The target was the protein FrzA from Myxococcus xanthus.

Target sequence: MAPDRALAAQARPEQEFFCFRVGDLRLGVPSENVLEVLRAGLLTPLPRTPSFIMGVTGHRGEVLPVLDLLRFLSKGEARIGPRTRLFVGVTGSYVAGVVADTVLGLRRIPVADILPPPLGGDAAAEHLLGVVQASGNQEAINLLNFSKLLQTARQRAVAR

Starting minibinder sequence: MKGYTKKQREELKKLLKELAEFMKGSTNKKPINPYLFDIIGKIYPNPDFTKKDMEDIIEEFKK

The two are predicted to dock like this:
């Protein structure tokens, strides 16, 4: 009995994800990619940018571009309202705000429970680390490869 | 703002002034976000306008 408590602490590797909803999507990003969660304020739009760049906002004396993941993934349009949140996402030297309709919280997920993304899915599937199936009262959630997503978003923003 | 048309100068100055307003709460002199710099360079392409030029204008507007 007693040895299992120490072993249970190390029994299954887990990864922590910041989980949120935008439109009909339930998404998670590795918590290490999330610096902060903010209430969405007014954005300053940028002219002649791809539609997934909603504009810019300020945070701690820095200016961030703000991304619409629904437009980026071709899954609709994000809307900003009084309850809308932004999370500050980071990969390497790149920092951006990302719109979230609802913050679902932090979730620790055993790596073994993360299934591969479906093959032959839509373009959104290429940005997934994996999927977690519904279980009990927990709904399914798609886990983003945030580093790849942000790199692709950056490349698209400057290519056209 | 060499190499821009009159209209481009007016639009870019207005944008940079708005960026400076977001940054007035900071005493730190930070480089512009690299992603944002790339986006602005795509919107207002000009091989004679540098990152330092942009940062200097923002710092002037912060005063």
């Amino acid at each position: 009995m007693a040895p299992d408590r120490a072993l249970a602490a190390q029994a299954r590797p887990e990864q922590e994800f910041f989980c949120f909803r935008v439109g009909d999507l339930r998404l998670g990003v590795p918590s290490e990619n999330v610096l902060e969660v903010l209430r969405a304020g007014l954005l300053t739009p940028l002219p002649r940018t791809p539609s997934f760049i909603m504009g810019v906002t300020g945070h701690r004396g820095e200016v961030l571009p703000v991304l619409d993941l629904l437009r980026f993934l071709s899954k609709g349009e994000a809307r900003i309202g009084p309850r809308t949140r932004l999370f500050v996402g980071v990969t390497g030297s790149y920092v951006a705000g990302v719109v979230a309709d609802t913050v679902l919280g932090l979730r620790r997920i055993p790596v073994a429970d993360i299934l591969p993304p479906p093959l032959g899915g839509d373009a959104a599937a290429e940005h997934l680390l994996g999927v977690v199936q519904a279980s009990g009262n927990q709904e399914a959630i798609n886990l983003l490869n945030f580093s790849k997503l942000l790199q692709t978003a950056r490349q698209r923003a400057v290519a056209r | 703002m060499k190499g821009y048309t009159k209209k481009q100068r007016e639009e870019l100055k207005k944008l940079l002034k708005e960026l400076a307003e977001f940054m007035k709460g900071s005493t730190n002199k930070k480089p512009i976000n690299p992603y944002l710099f790339d986006i602005i360079g795509k919107i207002y392409p000009n091989p004679d306008f540098t990152k330092k030029d942009m940062e200097d204008i923002i710092e002037e507007f912060k005063k």

All structures and mutation effects described here were computed, and none was measured in an experiment.

## Round 1: E11Y+K42T+Y44N

The binder mutations E11Y+K42T+Y44N ranked far worse than the starting design, which remained the reference, meaning the best design so far. E11 had formed a salt bridge with target R48, K42 had lain against target V158 and R160 and hydrogen-bonded to the A159 backbone, and Y44 had only grazed target P47 and R48. The variant could not be placed reliably on the target, and no single mutation could be blamed.

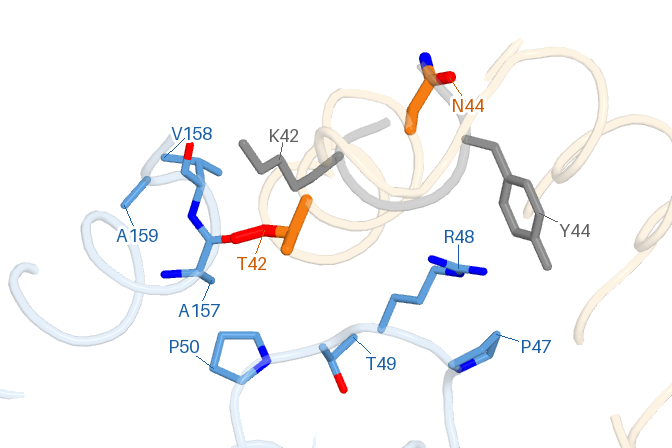
K42T and Y44N near target P47 to P50 and A157 to A159, with old side chains gray, new ones orange and target residues blue. Throughout, dashed lines are the polar contacts of just the one model drawn; the text follows the consensus of the predictions, so the two can differ.

## Round 2: K30H

K30H, in a binder loop, scored below the reference. Lysine had packed against target E62 and formed a salt bridge with it, whereas the shorter, mostly neutral histidine hardly reached it. The loop gained hydrogen bonds to the backbone of target G61 and V63, but these apparently did not offset the loss of the charge pair and of contacts elsewhere.

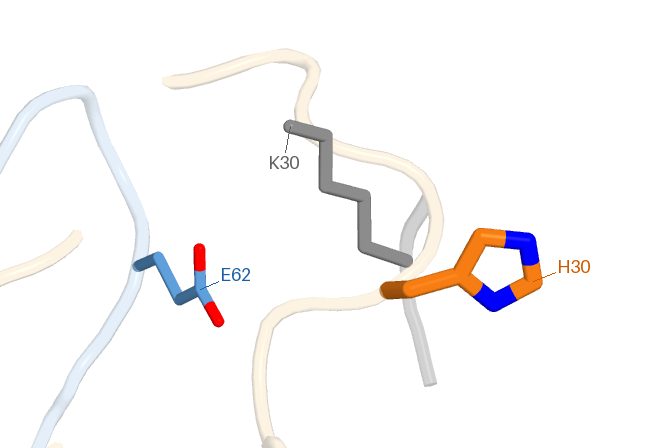
K30H beside target E62.

## Round 3: D38L

D38L gave a large predicted loss. In the binder's second helix, D38 had formed a salt bridge with target R154, which leucine cannot do. The starting design may have depended on that pairing, although no trustworthy model of the variant complex emerged to show what changed.

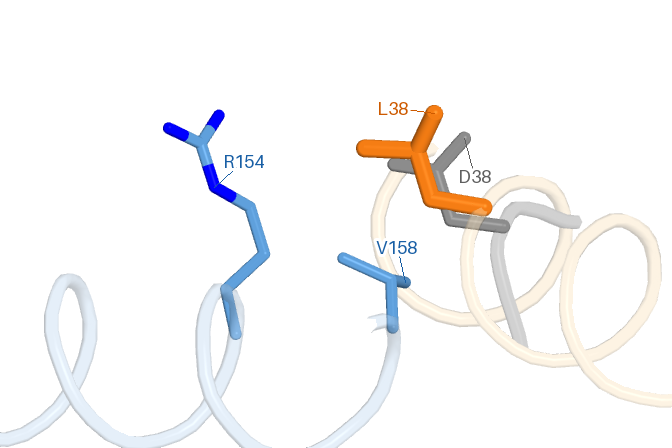
D38L with target R154 and V158.

## Round 4: L19F

L19F was predicted to impair binding severely. L19, in the binder's first helix, had rested against target V63. The variant's position on the target was uncertain, so crowding by the larger, rigid ring was only a possible explanation.

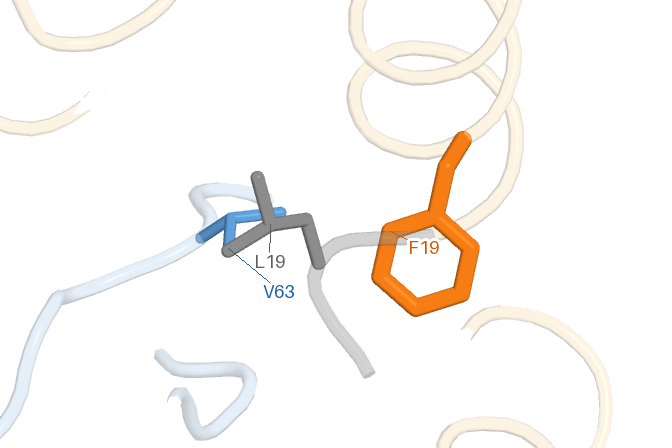
L19F near target V63, with the old binder laid onto the new pose.

## Round 5: K30A

K30A ranked far worse than the reference. Alanine had neither the charge nor the reach that lysine had offered target E62, and no dependable complex was predicted. Together with K30H, this suggested that a long, positive side chain suited the position.

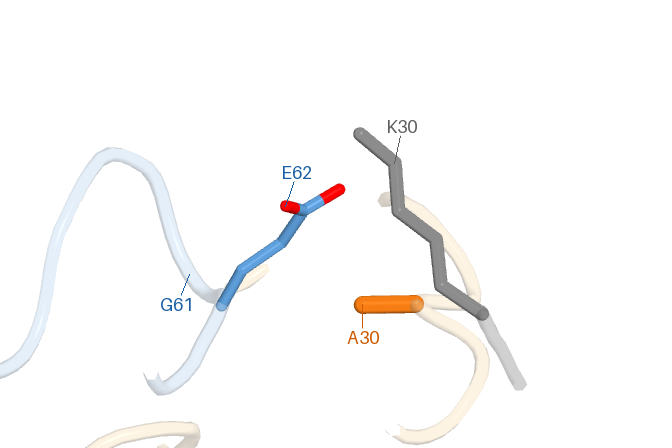
K30A with target G61 and E62.

## Round 6: Y35W

Y35W brought a predicted gain and became the reference. Tyrosine, in the second helix, had sat among target P65, Y94, A96, L150 and R154, hydrogen-bonding to the backbone of A153 and R154. Tryptophan gave up those bonds but kept the packing and extended it to L67, A153 and A157. Binder I43 also gained a backbone hydrogen bond to target R48. In this largely nonpolar pocket, broad packing seemed to be worth more than the hydroxyl.

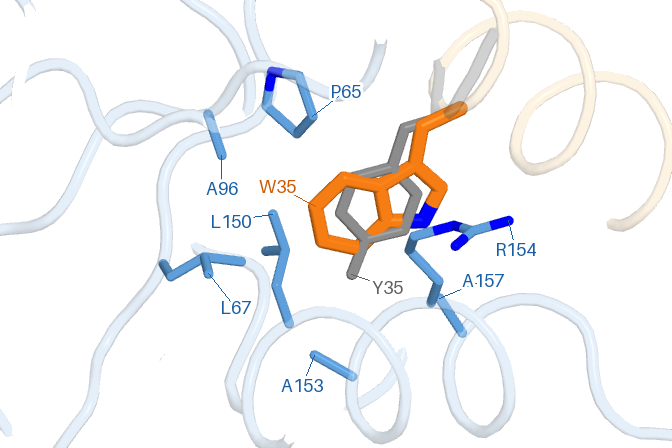
Y35W among target P65, L67, A96, L150, A153, R154 and A157.

## Round 7: M23T

M23T scored above the reference and was carried forward with Y35W. Methionine, in the first helix, had leaned on target V63, while threonine only brushed G61 and V63. However, binder N28 now packed against target G61 and hydrogen-bonded to its backbone, and binder P31 formed a backbone-to-backbone hydrogen bond with target V63. The benefit may therefore have come indirectly, through the neighboring loop.

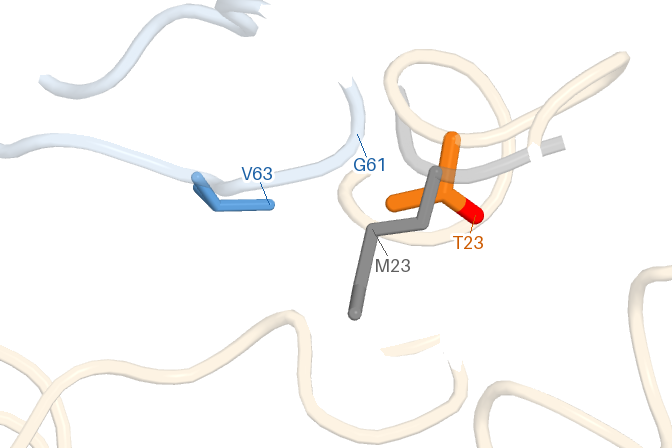
M23T next to target G61 and V63.

## Round 8: E18K

E18K ranked about level with the reference and was not kept. Both side chains reached from the first helix to target T44, and binder F22 added contact with target V63. Because T44 is uncharged, the sign of the charge probably mattered little.

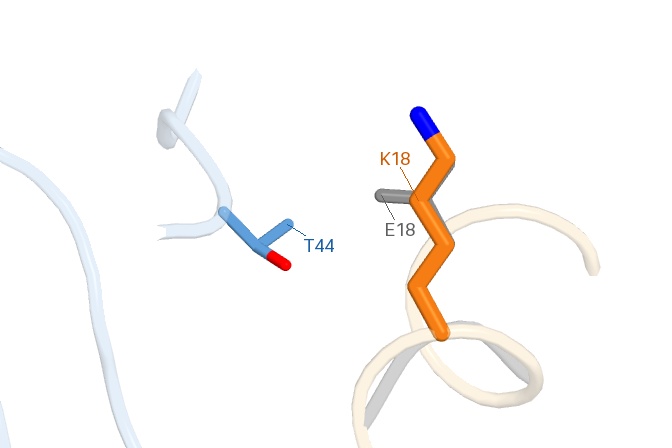
E18K beside target T44.

## Round 9: D38F

D38F left the ranking essentially unchanged, so aspartate stayed. In this reference, D38 no longer paired with target R154, and both it and phenylalanine merely skimmed target V158. That could explain the contrast with D38L, which had removed an existing salt bridge. A position's tolerance can depend on the rest of the design.

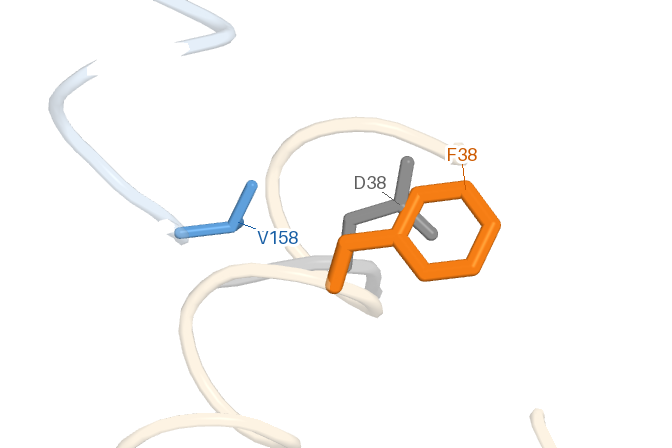
D38F near target V158.

## Round 10: K42L

K42L scored far below the reference. Leucine preserved the second helix's packing against target V158, but the hydrogen bond to the A159 backbone gave way to a backbone hydrogen bond to R160. Binder I39 also left target P65, and binder N33 switched its hydrogen bond from target E62 to the V63 backbone. Nonpolar contact seemed a poor substitute for lysine's long chain and amino tip.

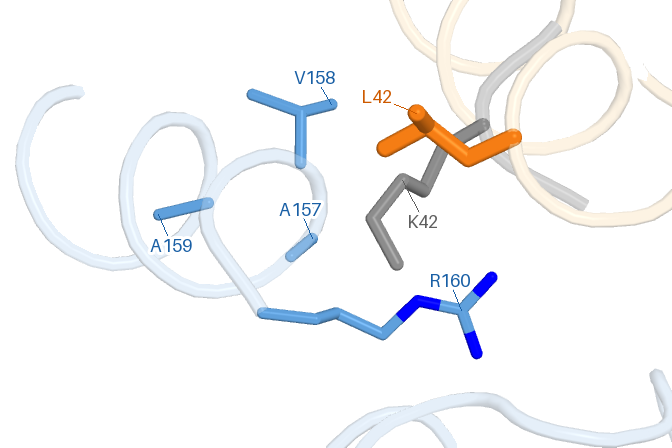
K42L with target A157, V158, A159 and R160.

## Round 11: N28S

N28S produced a predicted loss. Asparagine had held the binder loop against target G61, whereas the shorter serine made no lasting contact. The backbone bond between binder P31 and target V63 also disappeared, as did binder I39's contact with target P65. A new hydrogen bond from binder K30 to the target R60 backbone apparently fell short of compensating.

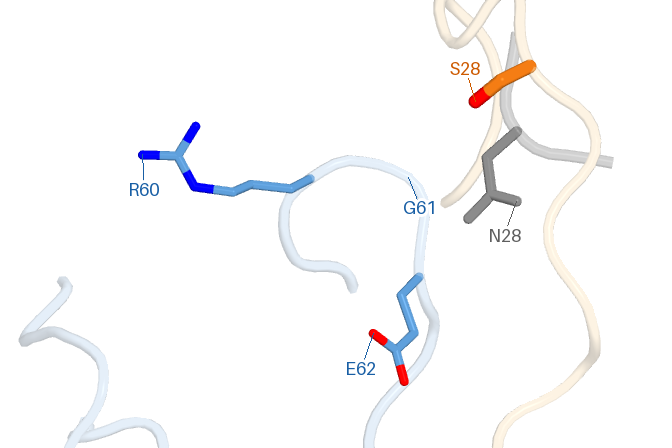
N28S near target R60, G61 and E62.

## Round 12: F22T

With F22T the design scored about the same, and the reference stood. The ring, on the first helix, had covered target T44, V56, T57 and G58, which threonine scarcely reached. Other contacts shifted: binder T23 settled against target G61 and E62, binder L15 moved from target L46 to P47, and binder N28 lost its bond to G61. The ring appeared dispensable, perhaps because its neighbors could repack.

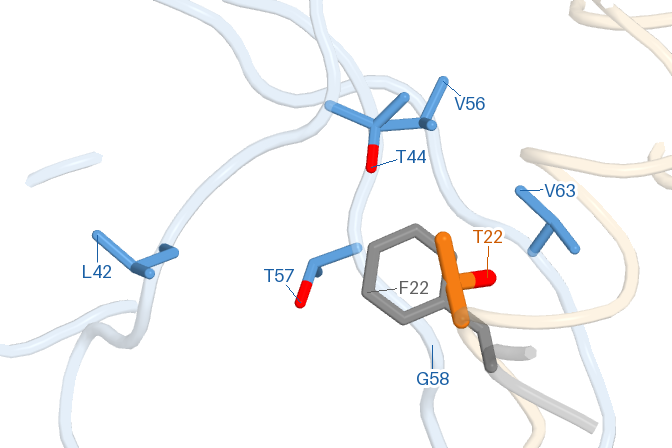
F22T with target L42, T44, V56, T57, G58 and V63.

## Round 13: E18K+F22L+T23M

E18K+F22L+T23M ranked slightly better and became the reference. K18 kept the contact with target T44, L22 met target V63 in place of the ring's former partners, and the restored M23 lay against target G61 and V63. Binder W35 also reached target I53, while the loop contacts gained in round 7 were lost. Packing around V63 may have made up for them, but the small gain could not be assigned to one mutation.

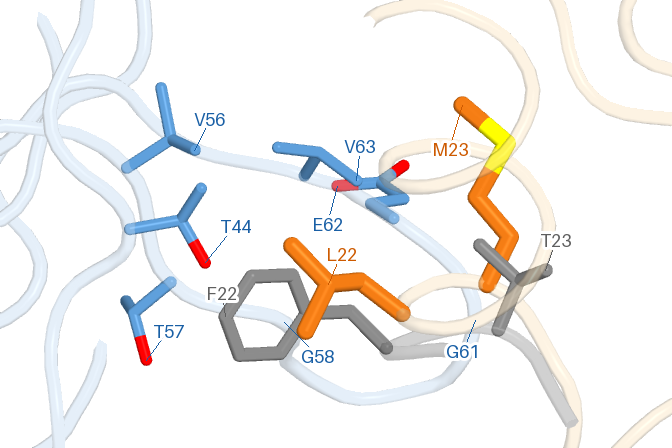
F22L and T23M among target T44, V56 to G58 and G61 to V63.

## Round 14: W35F

W35F was predicted to improve binding slightly and was carried forward. Phenylalanine retained contact with target P65, A96, L150, A153, R154 and A157, dropped I53 and Y94, and picked up L67. Taken with Y35W, this suggested that the pocket favored a well-fitting hydrophobic ring and needed neither tyrosine's hydroxyl nor tryptophan's full bulk.

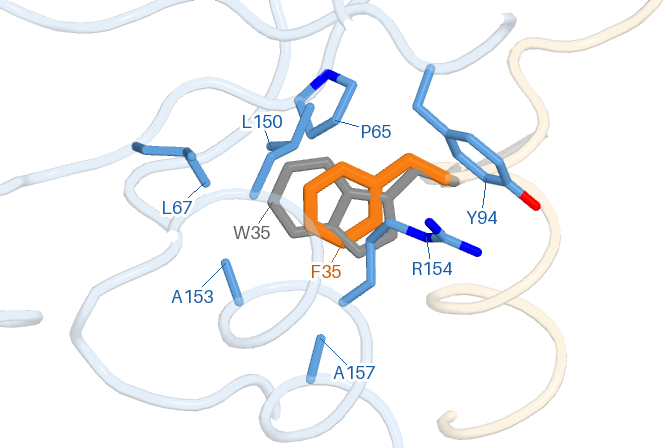
W35F among target P65, L67, Y94, L150, A153, R154 and A157.

## Round 15: I39L

I39L made no appreciable difference to the ranking and was not adopted. From the second helix, leucine kept isoleucine's contact with target P65 and added L46 and I53. Binder D38 regained its salt bridge with target R154, but binder K42 came near the like charge of target R160, and binder F35 lost target A153. These changes may have cancelled out.

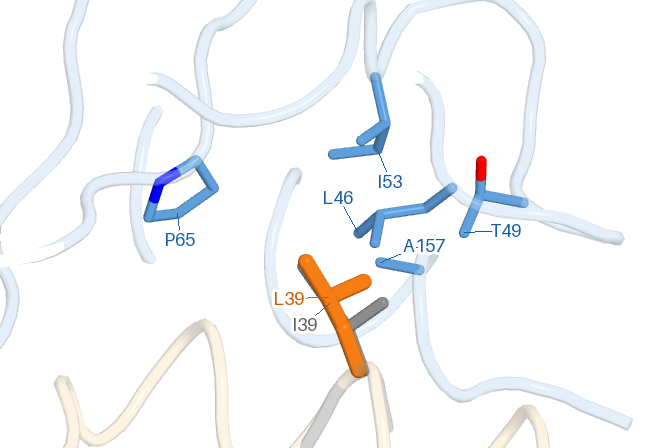
I39L with target L46, T49, I53, P65 and A157.

## Round 16: I39F

I39F ranked worse than the reference. The ring lay against target R48, T49 and A157 instead of P65. Among other shifts, binder F35 lost target L67, and binder K30 lost its hydrogen bond to the target R60 backbone. Since leucine had been tolerated, the ring was probably too bulky for the space beside P65.

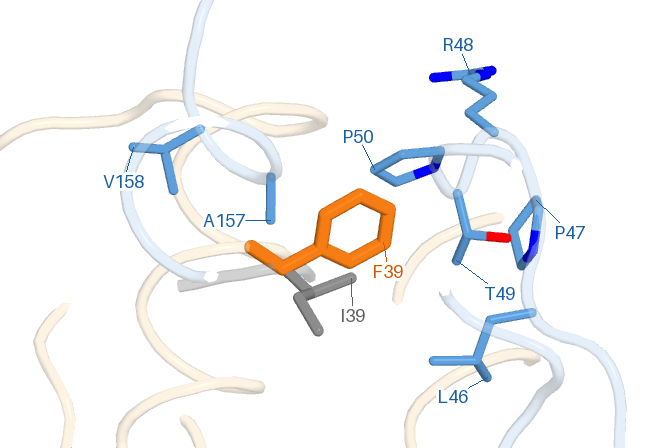
I39F with target L46 to P50, A157 and V158.

## The final design and the target's preferences

The best design came from round 14. It carried E18K+F22L+Y35F relative to the starting design and ranked far better, with a confidently predicted interface.

Final sequence: MKGYTKKQREELKKLLKKLAELMKGSTNKKPINPFLFDIIGKIYPNPDFTKKDMEDIIEEFKK

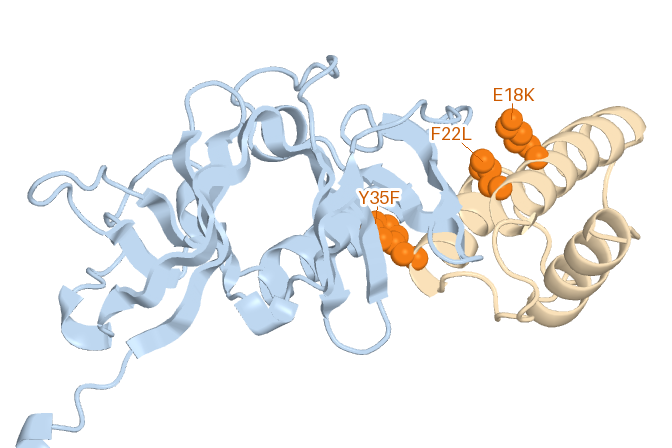
The whole final complex, with the target pale blue, the binder pale orange and side chains that differ from the start as orange spheres.

The predictions favored a hydrophobic aromatic ring at binder position 35, in the pocket lined by target P65, L67, A96, L150, A153, R154 and A157. Nearby, position 39 suited isoleucine or leucine against target P65. Binder L19, L22, M23 and L36 formed a second nonpolar cluster around target V63, although positions 22 and 23 also accepted threonine.

Among polar residues, the predictions favored lysine at binder position 30, beside target E62, and at 42, reaching the target A159 backbone. Asparagine was preferred to serine at 28 when it contacted target G61, while 18 accepted either charge. Binder E11 kept its salt bridge with target R48 but was never tested alone.

The changes to avoid, by these predictions, were bulky rings at binder positions 19 and 39, shorter uncharged replacements for K30 or K42, and removal of D38 while it paired with target R154.